Biochemist: The target is a bacterial cold-shock protein: MAKGTIKKLVGDRGFGFIQQEDGTDLFFHRSQVMGTDFDSLNEGQAVSYEKARDPRRNKENAEKVTPA

The starting antibody Fv has heavy (HC) and light (LC) chains, each numbered sequentially: VH: QITLKESGPTLVKPTQTLTLTCTFSGFSEDTDEIAFSWIRQPPGKALEWLASIWGDDEKFYNPSLKSRLTVTKDTSKNQVVLTMTNMDPVDTATYYCARETPYSIPYWGQGTLVTVSS VL: DIQMTQSPSSLSTSVGDRVTITCRASQDILGILAWYQQKPGKAPKLLIYDASFLGSGVASRFSGSGSGTDFTFTISSLQPEDVATYFCQQNYAAPLTFGQGTKLEIK

Folding the sequences together gives this model.
């Protein structure tokens, strides 16, 4: 389980980005938000998450995104 | 206003290479999480995804057709180009240019029917 | 590849009736499923994304639900202009795949 900060939310499209501890950004989809609704998240909010491989791309994304 | 328009030949002979151009306009954002996609629909049949090209130029192809497909993007000309080699009558379909947002396809061109016949 | 199976393949019902169409994915796609309306000779129109969210400008009589592998599309009160083919599409994994469609008619 990793820790990061919500960097950007794209509410009309249902996704966002987490700034990881190493300074890089990680994509997440609203379907991966746990413990709260996506629409209740705020930019700058601390979260925990799991890294996973994006099945559509050669990239990682965040899963099980949970308020810290 | 986002628009997408497909152009190219409507009749192609078997074995020839098809080149289709999608001209797009009206985009206010450019992100790595936005893709252009080519999708076809044979008459009376289901839609089939062919290829996507993402904002960071990463490309993906339908594995069943990968050896025949090439997708490129030229943002200075507002164009996405699909090339499909070795055309066959079974490739007769309406070809759509589309723009994905993450996890949906809200923008479609009107499509262009390509008939492959001797 | 993730197969999308729709049911029924066709449906004939009356104006004002509730319409239900189902879609099943061959593996878990979380909730990353879209529904489209397509009229003859036209490009598909996005109705529902992320299983349950209305697309821009889409009438509120359209709705979707489900997660995992089983998804449902509903028209709460059928209107004459809703005659079309409806299909689901998973956008979870490449290759992107579509249901075969459900042809909706009015009796």
């Amino acid at each position: 389980m990793a820790k990061g900060t919500i960097k950007k939310l794209v509410g009309d499209r249902g996704f966002g980005f987490i700034q990881q501890e190493d300074g890089t950004d990680l994509f997440f989809h609203r379907s991966q938000v746990m413990g709260t609704d996506f629409d209740s998240l705020n930019e700058g909010q601390a979260v925990s998450y799991e890294k996973a491989r994006d099945p559509r791309r050669n990239k990682e994304n965040a899963e099980k995104v949970t308020p810290a | 206003q986002i628009t997408l328009k497909e152009s190219g030949p409507t009749l192609v002979k078997p074995t020839q290479t098809l080149t289709l151009t999608c001209t797009f306009s009206g985009f206010s954002e450019d992100t790595d999480e936005i893709a252009f996609s080519w999708i076809r629909q044979p008459p009376g049949k289901a839609l089939e995804w062919l290829a996507s090209i993402w904002g960071d130029d990463e490309k993906f192809y339908n594995p069943s057709l990968k050896s025949r497909l090439t997708v490129t993007k030229d943002t200075s000309k507002n164009q996405v180009v699909l090339t499909m080699t070795n055309m066959d009558p079974v490739d007769t379909a309406t070809y759509y240019c589309a723009r994905e947002t993450p996890y949906s396809i809200p923008y479609w061109g009107q499509g262009t029917l390509v008939t492959v016949s001797s | 590849d993730i197969q999308m199976t729709q049911s029924p393949s066709s449906l004939s019902t009356s104006v004002g009736d509730r319409v239900t169409i189902t879609c099943r994915a061959s593996q878990d796609i979380l909730g990353i499923l879209a529904w489209y309306q397509q009229k003859p000779g036209k490009a598909p129109k996005l109705l529902i994304y992320d299983a349950s969210f209305l697309g821009s400008g889409v009438a509120s009589r359209f709705s979707g639900s489900g997660s995992g592998t089983d998804f449902t599309f509903t028209i709460s009160s059928l209107q004459p202009e809703d005659v079309a083919t409806y299909f689901c599409q998973q956008n979870y994994a490449a290759p992107l795949t579509f249901g075969q469609g459900t042809k909706l008619e009015i009796k």

Structural biologist: All structures here are computed, so every effect on binding is a prediction rather than a measurement.

Biochemist: Which way does binding move with asparagine in place of HC Glu29 and glutamine in place of LC Asn91?

Structural biologist: HC Glu29 has no consistent contact, while LC Asn91 hydrogen-bonds to target Arg56. Predicted binding deteriorates, so the starting design remains the parent. No reliable pose emerges. The longer glutamine may misplace that bond, though either substitution could be responsible.

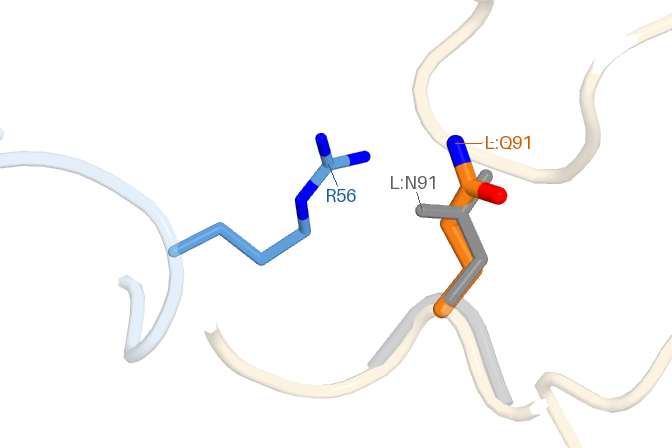
Glutamine (orange) in place of LC Asn91 (gray), overlaid on the parent's pose near target Arg56 (blue). The close-ups each come from a single predicted structure, whose polar contacts are dashed; a bond that most other predictions lack is treated as absent in the text.

Biochemist: Does valine in place of HC Glu33 gain or lose affinity?

Structural biologist: The glutamate lies against target Phe17 and Phe27 and forms salt bridges with Arg57 and Lys59. The variant gains predicted affinity and becomes the parent. Valine gives up the bridges but touches target Phe15 as well as Phe17 and Phe27, while HC Phe60 loses contact with target Arg56. This aromatic patch probably prefers a nonpolar neighbor to a partly buried charge.

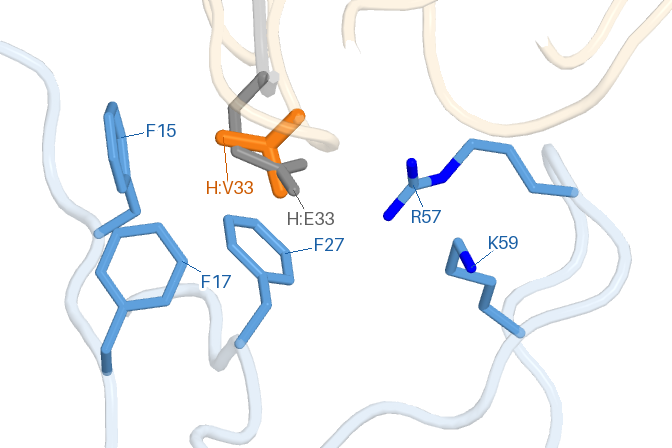
Valine in place of HC Glu33, with target Phe15, Phe17, Phe27, Arg57 and Lys59.

Biochemist: Up, down or flat with proline in place of HC Asp32 and leucine in place of LC Tyr49?

Structural biologist: The aspartate's backbone hydrogen-bonds to target Arg57, and the tyrosine grazes target Asp12. Predicted binding is about flat, so the parent stays. Proline keeps the backbone bond, which may explain the tolerance. Leucine brushes target Arg30, LC Asp50 gains a salt bridge to that arginine, and HC Tyr107 meets target Arg13, without net benefit.

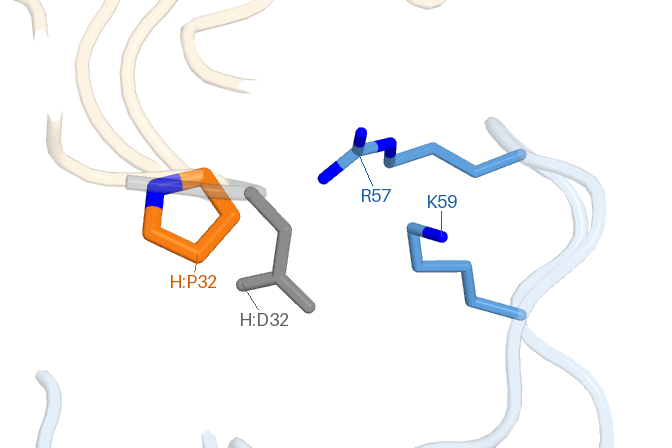
Proline in place of HC Asp32, with target Arg57 and Lys59.

Biochemist: How does binding respond to phenylalanine in place of LC Leu96?

Structural biologist: The leucine rests against target Arg56. Modelled binding deteriorates. There is no dependable pose, but a larger, rigid ring may fit less well there.

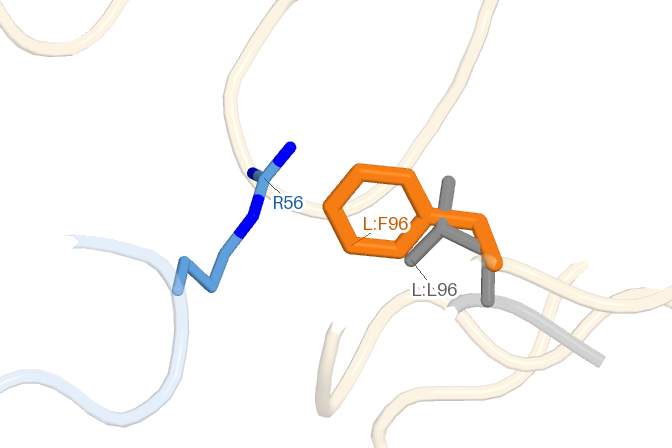
Phenylalanine in place of LC Leu96, with target Arg56.

Biochemist: Is affinity gained or lost with arginine in place of HC Glu58?

Structural biologist: The glutamate hydrogen-bonds to the backbone and side chain of target Asn58. Much predicted affinity is lost, and the pose is uncertain. Target Arg57 and Lys59 flank that asparagine, so they probably repel another positive charge.

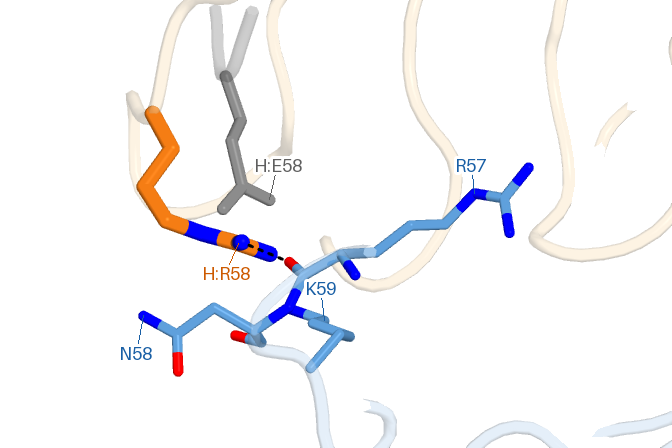
Arginine in place of HC Glu58, with target Arg57, Asn58 and Lys59.

Biochemist: Methionine in place of HC Trp54, isoleucine in place of LC Tyr49: up, down or flat?

Structural biologist: The tryptophan lies against target Arg56 and Arg57, while the tyrosine just reaches Asp12. Down, in the prediction, with no clear pose. Methionine lacks the broad aromatic face that suits arginines, a plausible cause, although isoleucine may contribute.

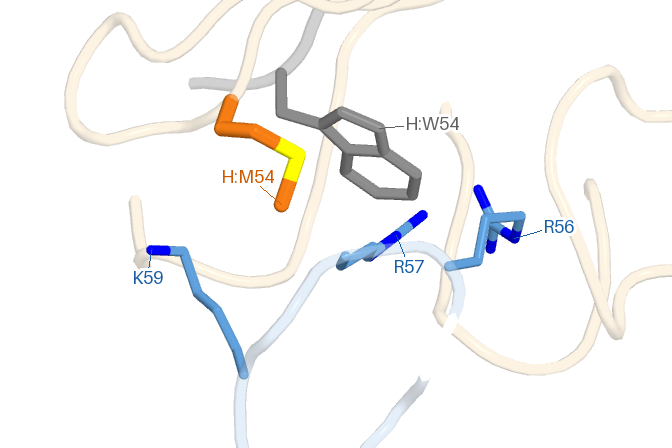
Methionine in place of HC Trp54, with target Arg56, Arg57 and Lys59.

Biochemist: What happens to binding with arginine in place of both HC Glu100 and HC Ser104?

Structural biologist: The glutamate forms a salt bridge with target Arg56, and the serine has no regular partner. Computed binding deteriorates sharply. The new contacts are unresolved, but turning an attraction into a repulsion is a likely cost.

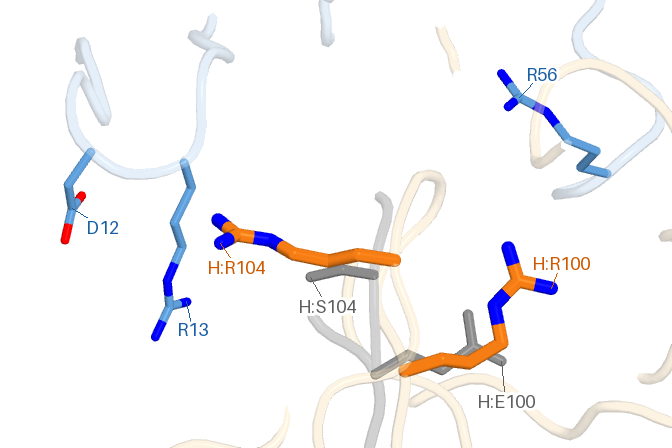
Arginines in place of HC Glu100 and Ser104, with target Asp12, Arg13 and Arg56.

Biochemist: Does the variant with aspartate in place of HC Trp54 and lysine in place of HC Tyr103 gain or lose affinity?

Structural biologist: The tryptophan supports target Arg56 and Arg57, and the tyrosine contacts His29. It loses a great deal of predicted affinity and cannot be placed reliably. Removing both rings probably sacrifices packing that even a complementary negative charge cannot replace.

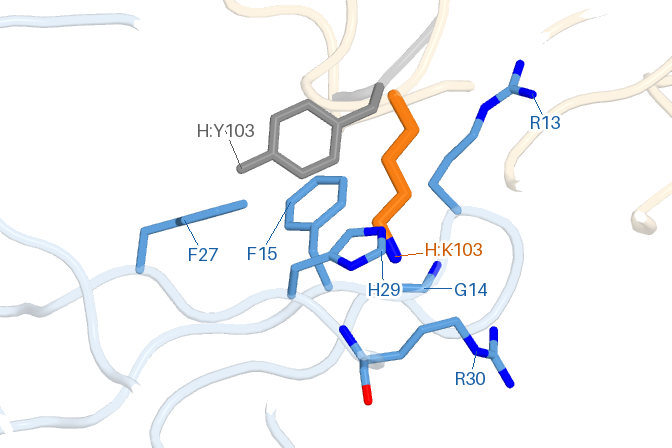
Lysine in place of HC Tyr103, overlaid on the parent's pose near target Phe15, Phe27 and His29.

Biochemist: Is binding up, down or flat with serine in place of both LC Gly31 and LC Ala94?

Structural biologist: The glycine makes no lasting contact, and the alanine skims target Pro55 and Arg56. Predicted binding is up, making this the parent. LC Ser94 forms a backbone-to-backbone hydrogen bond with target Pro55 and bonds to both backbone and side chain of Arg56. That arginine also gains a bond from HC Ser52 and loses one from LC Asn91. LC Ser31 only brushes target Ser31, so the network around LC Ser94 seems the likelier cause, though neither substitution is isolated.

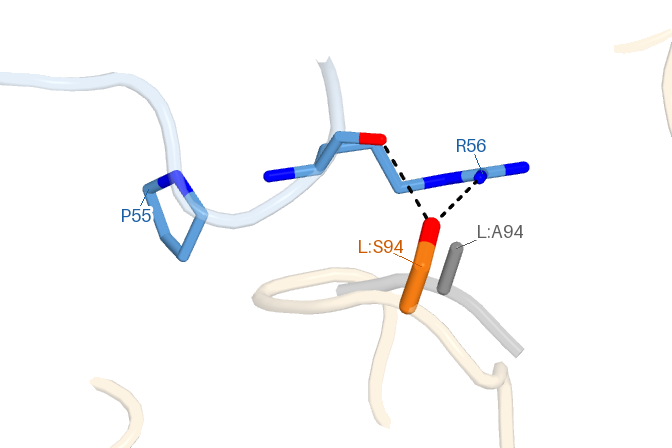
Serine in place of LC Ala94, with target Pro55 and Arg56.

Biochemist: Which direction does binding take with glycine in place of HC Ser52 and serine in place of HC Asp56?

Structural biologist: HC Ser52 bonds to target Arg56, and the aspartate pairs with target Arg57 and Lys59. Binding is expected to deteriorate greatly. No trustworthy pose results, perhaps because both substitutions remove polar anchors for this basic loop.

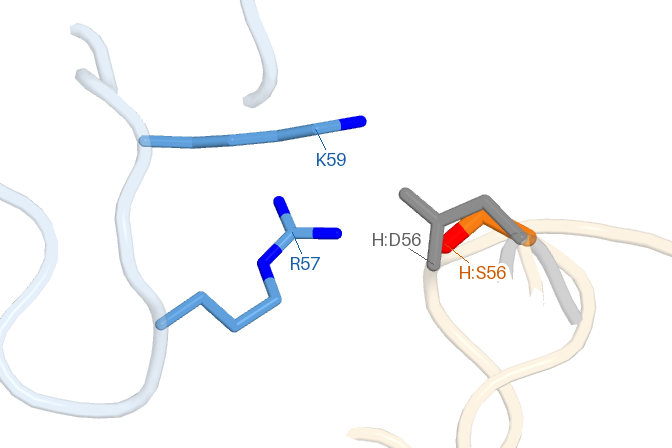
Serine in place of HC Asp56, with target Arg57 and Lys59.

Biochemist: Is there a gain or loss with tryptophan in place of HC Pro102 and alanine in place of HC Pro106?

Structural biologist: The first proline sits against target Phe15 and Phe27, while the second lightly touches Arg13. A large loss of affinity is predicted, without a settled pose. Tryptophan may crowd the aromatic patch, and removing the prolines may loosen the antibody's loop.

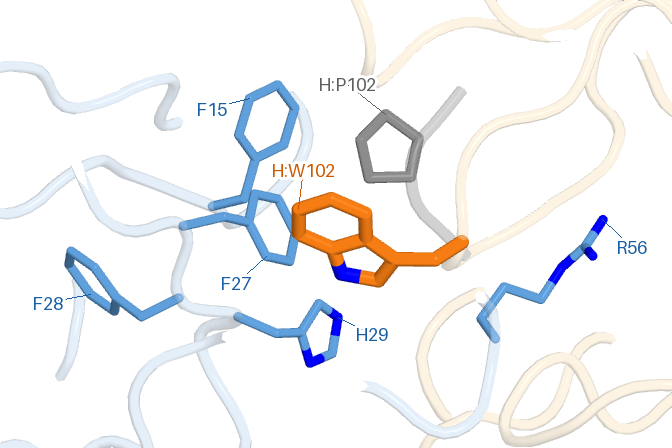
Tryptophan in place of HC Pro102, overlaid on the parent's pose near target Phe15, Phe27 and His29.

Biochemist: Up, down or flat after aspartate in place of HC Phe60 and alanine in place of LC Tyr92?

Structural biologist: The phenylalanine contacts target Arg57 and Asn58, and the tyrosine leans on Pro55. Far down, by prediction. The geometry is uncertain, but this target loop seems to need packing surfaces as well as acidic partners.

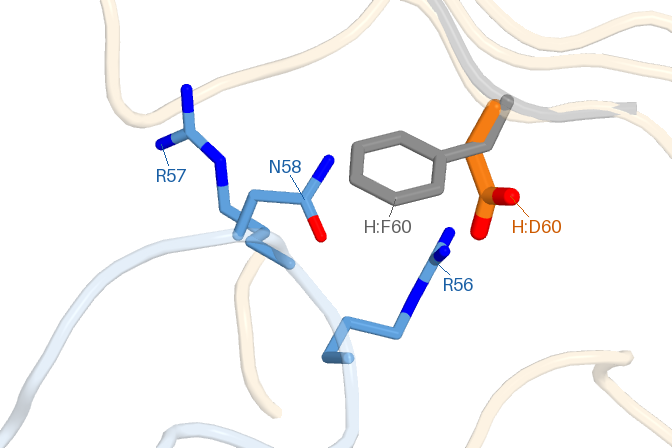
Aspartate in place of HC Phe60, overlaid on the parent's pose near target Arg56, Arg57 and Asn58.

Biochemist: How does binding change with glutamate in place of LC Gly55 and glycine in place of LC Asn91?

Structural biologist: LC Gly55 has no stable contact, and the asparagine now only grazes target Arg56. Predicted binding improves greatly, and this becomes the parent. LC Glu55 forms a salt bridge with target Arg13, while LC Gly91 still grazes Arg56. HC Tyr103 gains a hydrogen bond to target Asp54 and packing against Arg56. LC Leu30 meets target Ser31, and LC Asp50 loses its packing against target His29. The new charge pair may help, and glycine may make room for the tyrosine, but their shares cannot be separated.

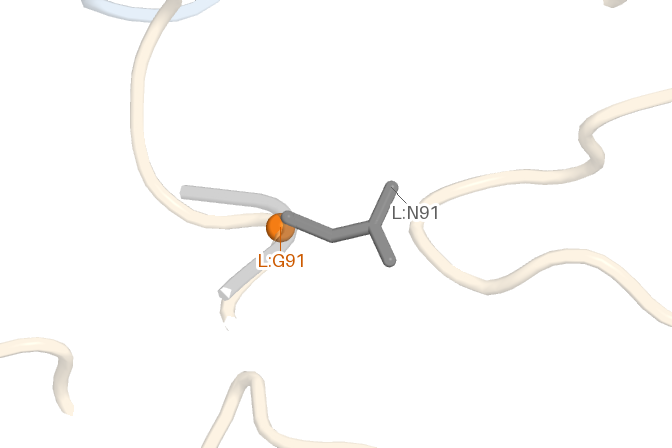
Glycine in place of LC Asn91, with no target residue close enough to draw.

Biochemist: On this parent, does phenylalanine in place of LC Leu96 gain or lose affinity?

Structural biologist: The leucine still adjoins target Arg56. The variant loses predicted affinity. Phenylalanine touches the same arginine, so the contacts do not explain the loss.

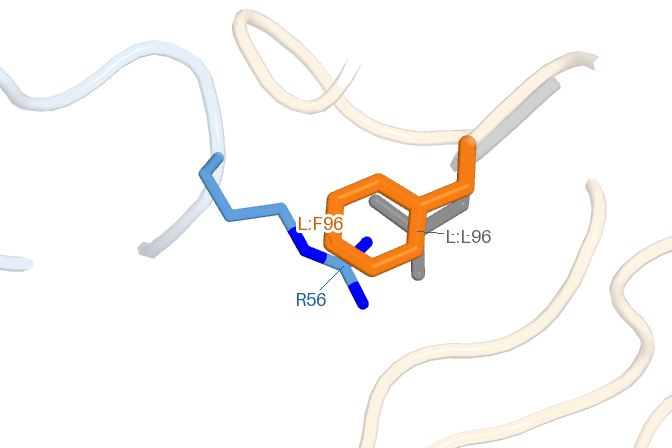
Phenylalanine in place of LC Leu96, beside target Arg56.

Biochemist: Tryptophan in place of LC Ser94: up, down or flat?

Structural biologist: The serine hydrogen-bonds to target Pro55 and Arg56 and nestles against the latter. Computed binding is far down, with no credible pose. Tryptophan lacks the hydroxyl and is probably too bulky here.

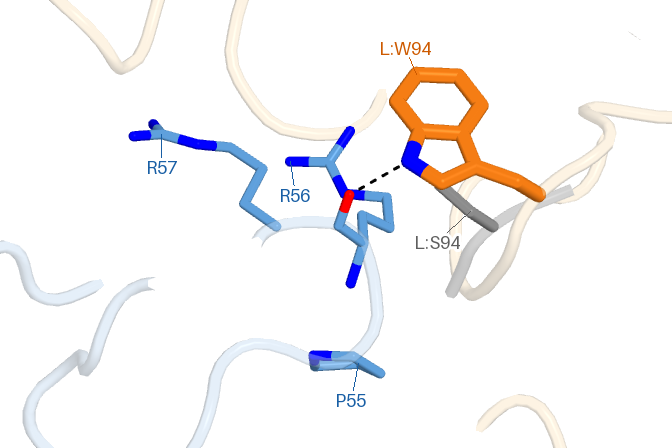
Tryptophan in place of LC Ser94, with target Pro55, Arg56 and Arg57.

Biochemist: Which design ranks best overall?

Structural biologist: The one carrying HC Val33 with LC Ser31, Glu55, Gly91 and Ser94. Its predicted binding is far better than the starting design's, and its interface is modelled with moderate confidence.

Its sequence is: VH: QITLKESGPTLVKPTQTLTLTCTFSGFSEDTDVIAFSWIRQPPGKALEWLASIWGDDEKFYNPSLKSRLTVTKDTSKNQVVLTMTNMDPVDTATYYCARETPYSIPYWGQGTLVTVSS VL: DIQMTQSPSSLSTSVGDRVTITCRASQDILSILAWYQQKPGKAPKLLIYDASFLESGVASRFSGSGSGTDFTFTISSLQPEDVATYFCQQGYASPLTFGQGTKLEIK

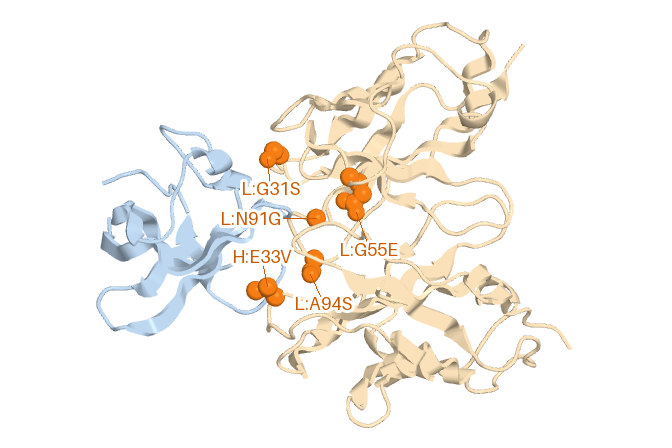
The whole final complex, with the target pale blue, the binder pale orange and side chains that differ from the start as orange spheres.

Biochemist: What does this target want from a binder?

Structural biologist: The predictions favor compact nonpolar residues, HC Val33 and Pro102, against the target's phenylalanines. Around its basic loop, from Pro55 to Lys59, they favor acids at HC 56, 58 and 100, aromatics at HC 54, 60 and 103 and LC 92, leucine at LC 96, and small residues such as LC Gly91 and Ser94. An acid at LC 55 complements target Arg13. Many of these preferences rest on paired substitutions, so they are less certain individually. The predictions argue against positive charges facing the basic loop, removing the rings around it, and extra bulk at LC 94 or 96.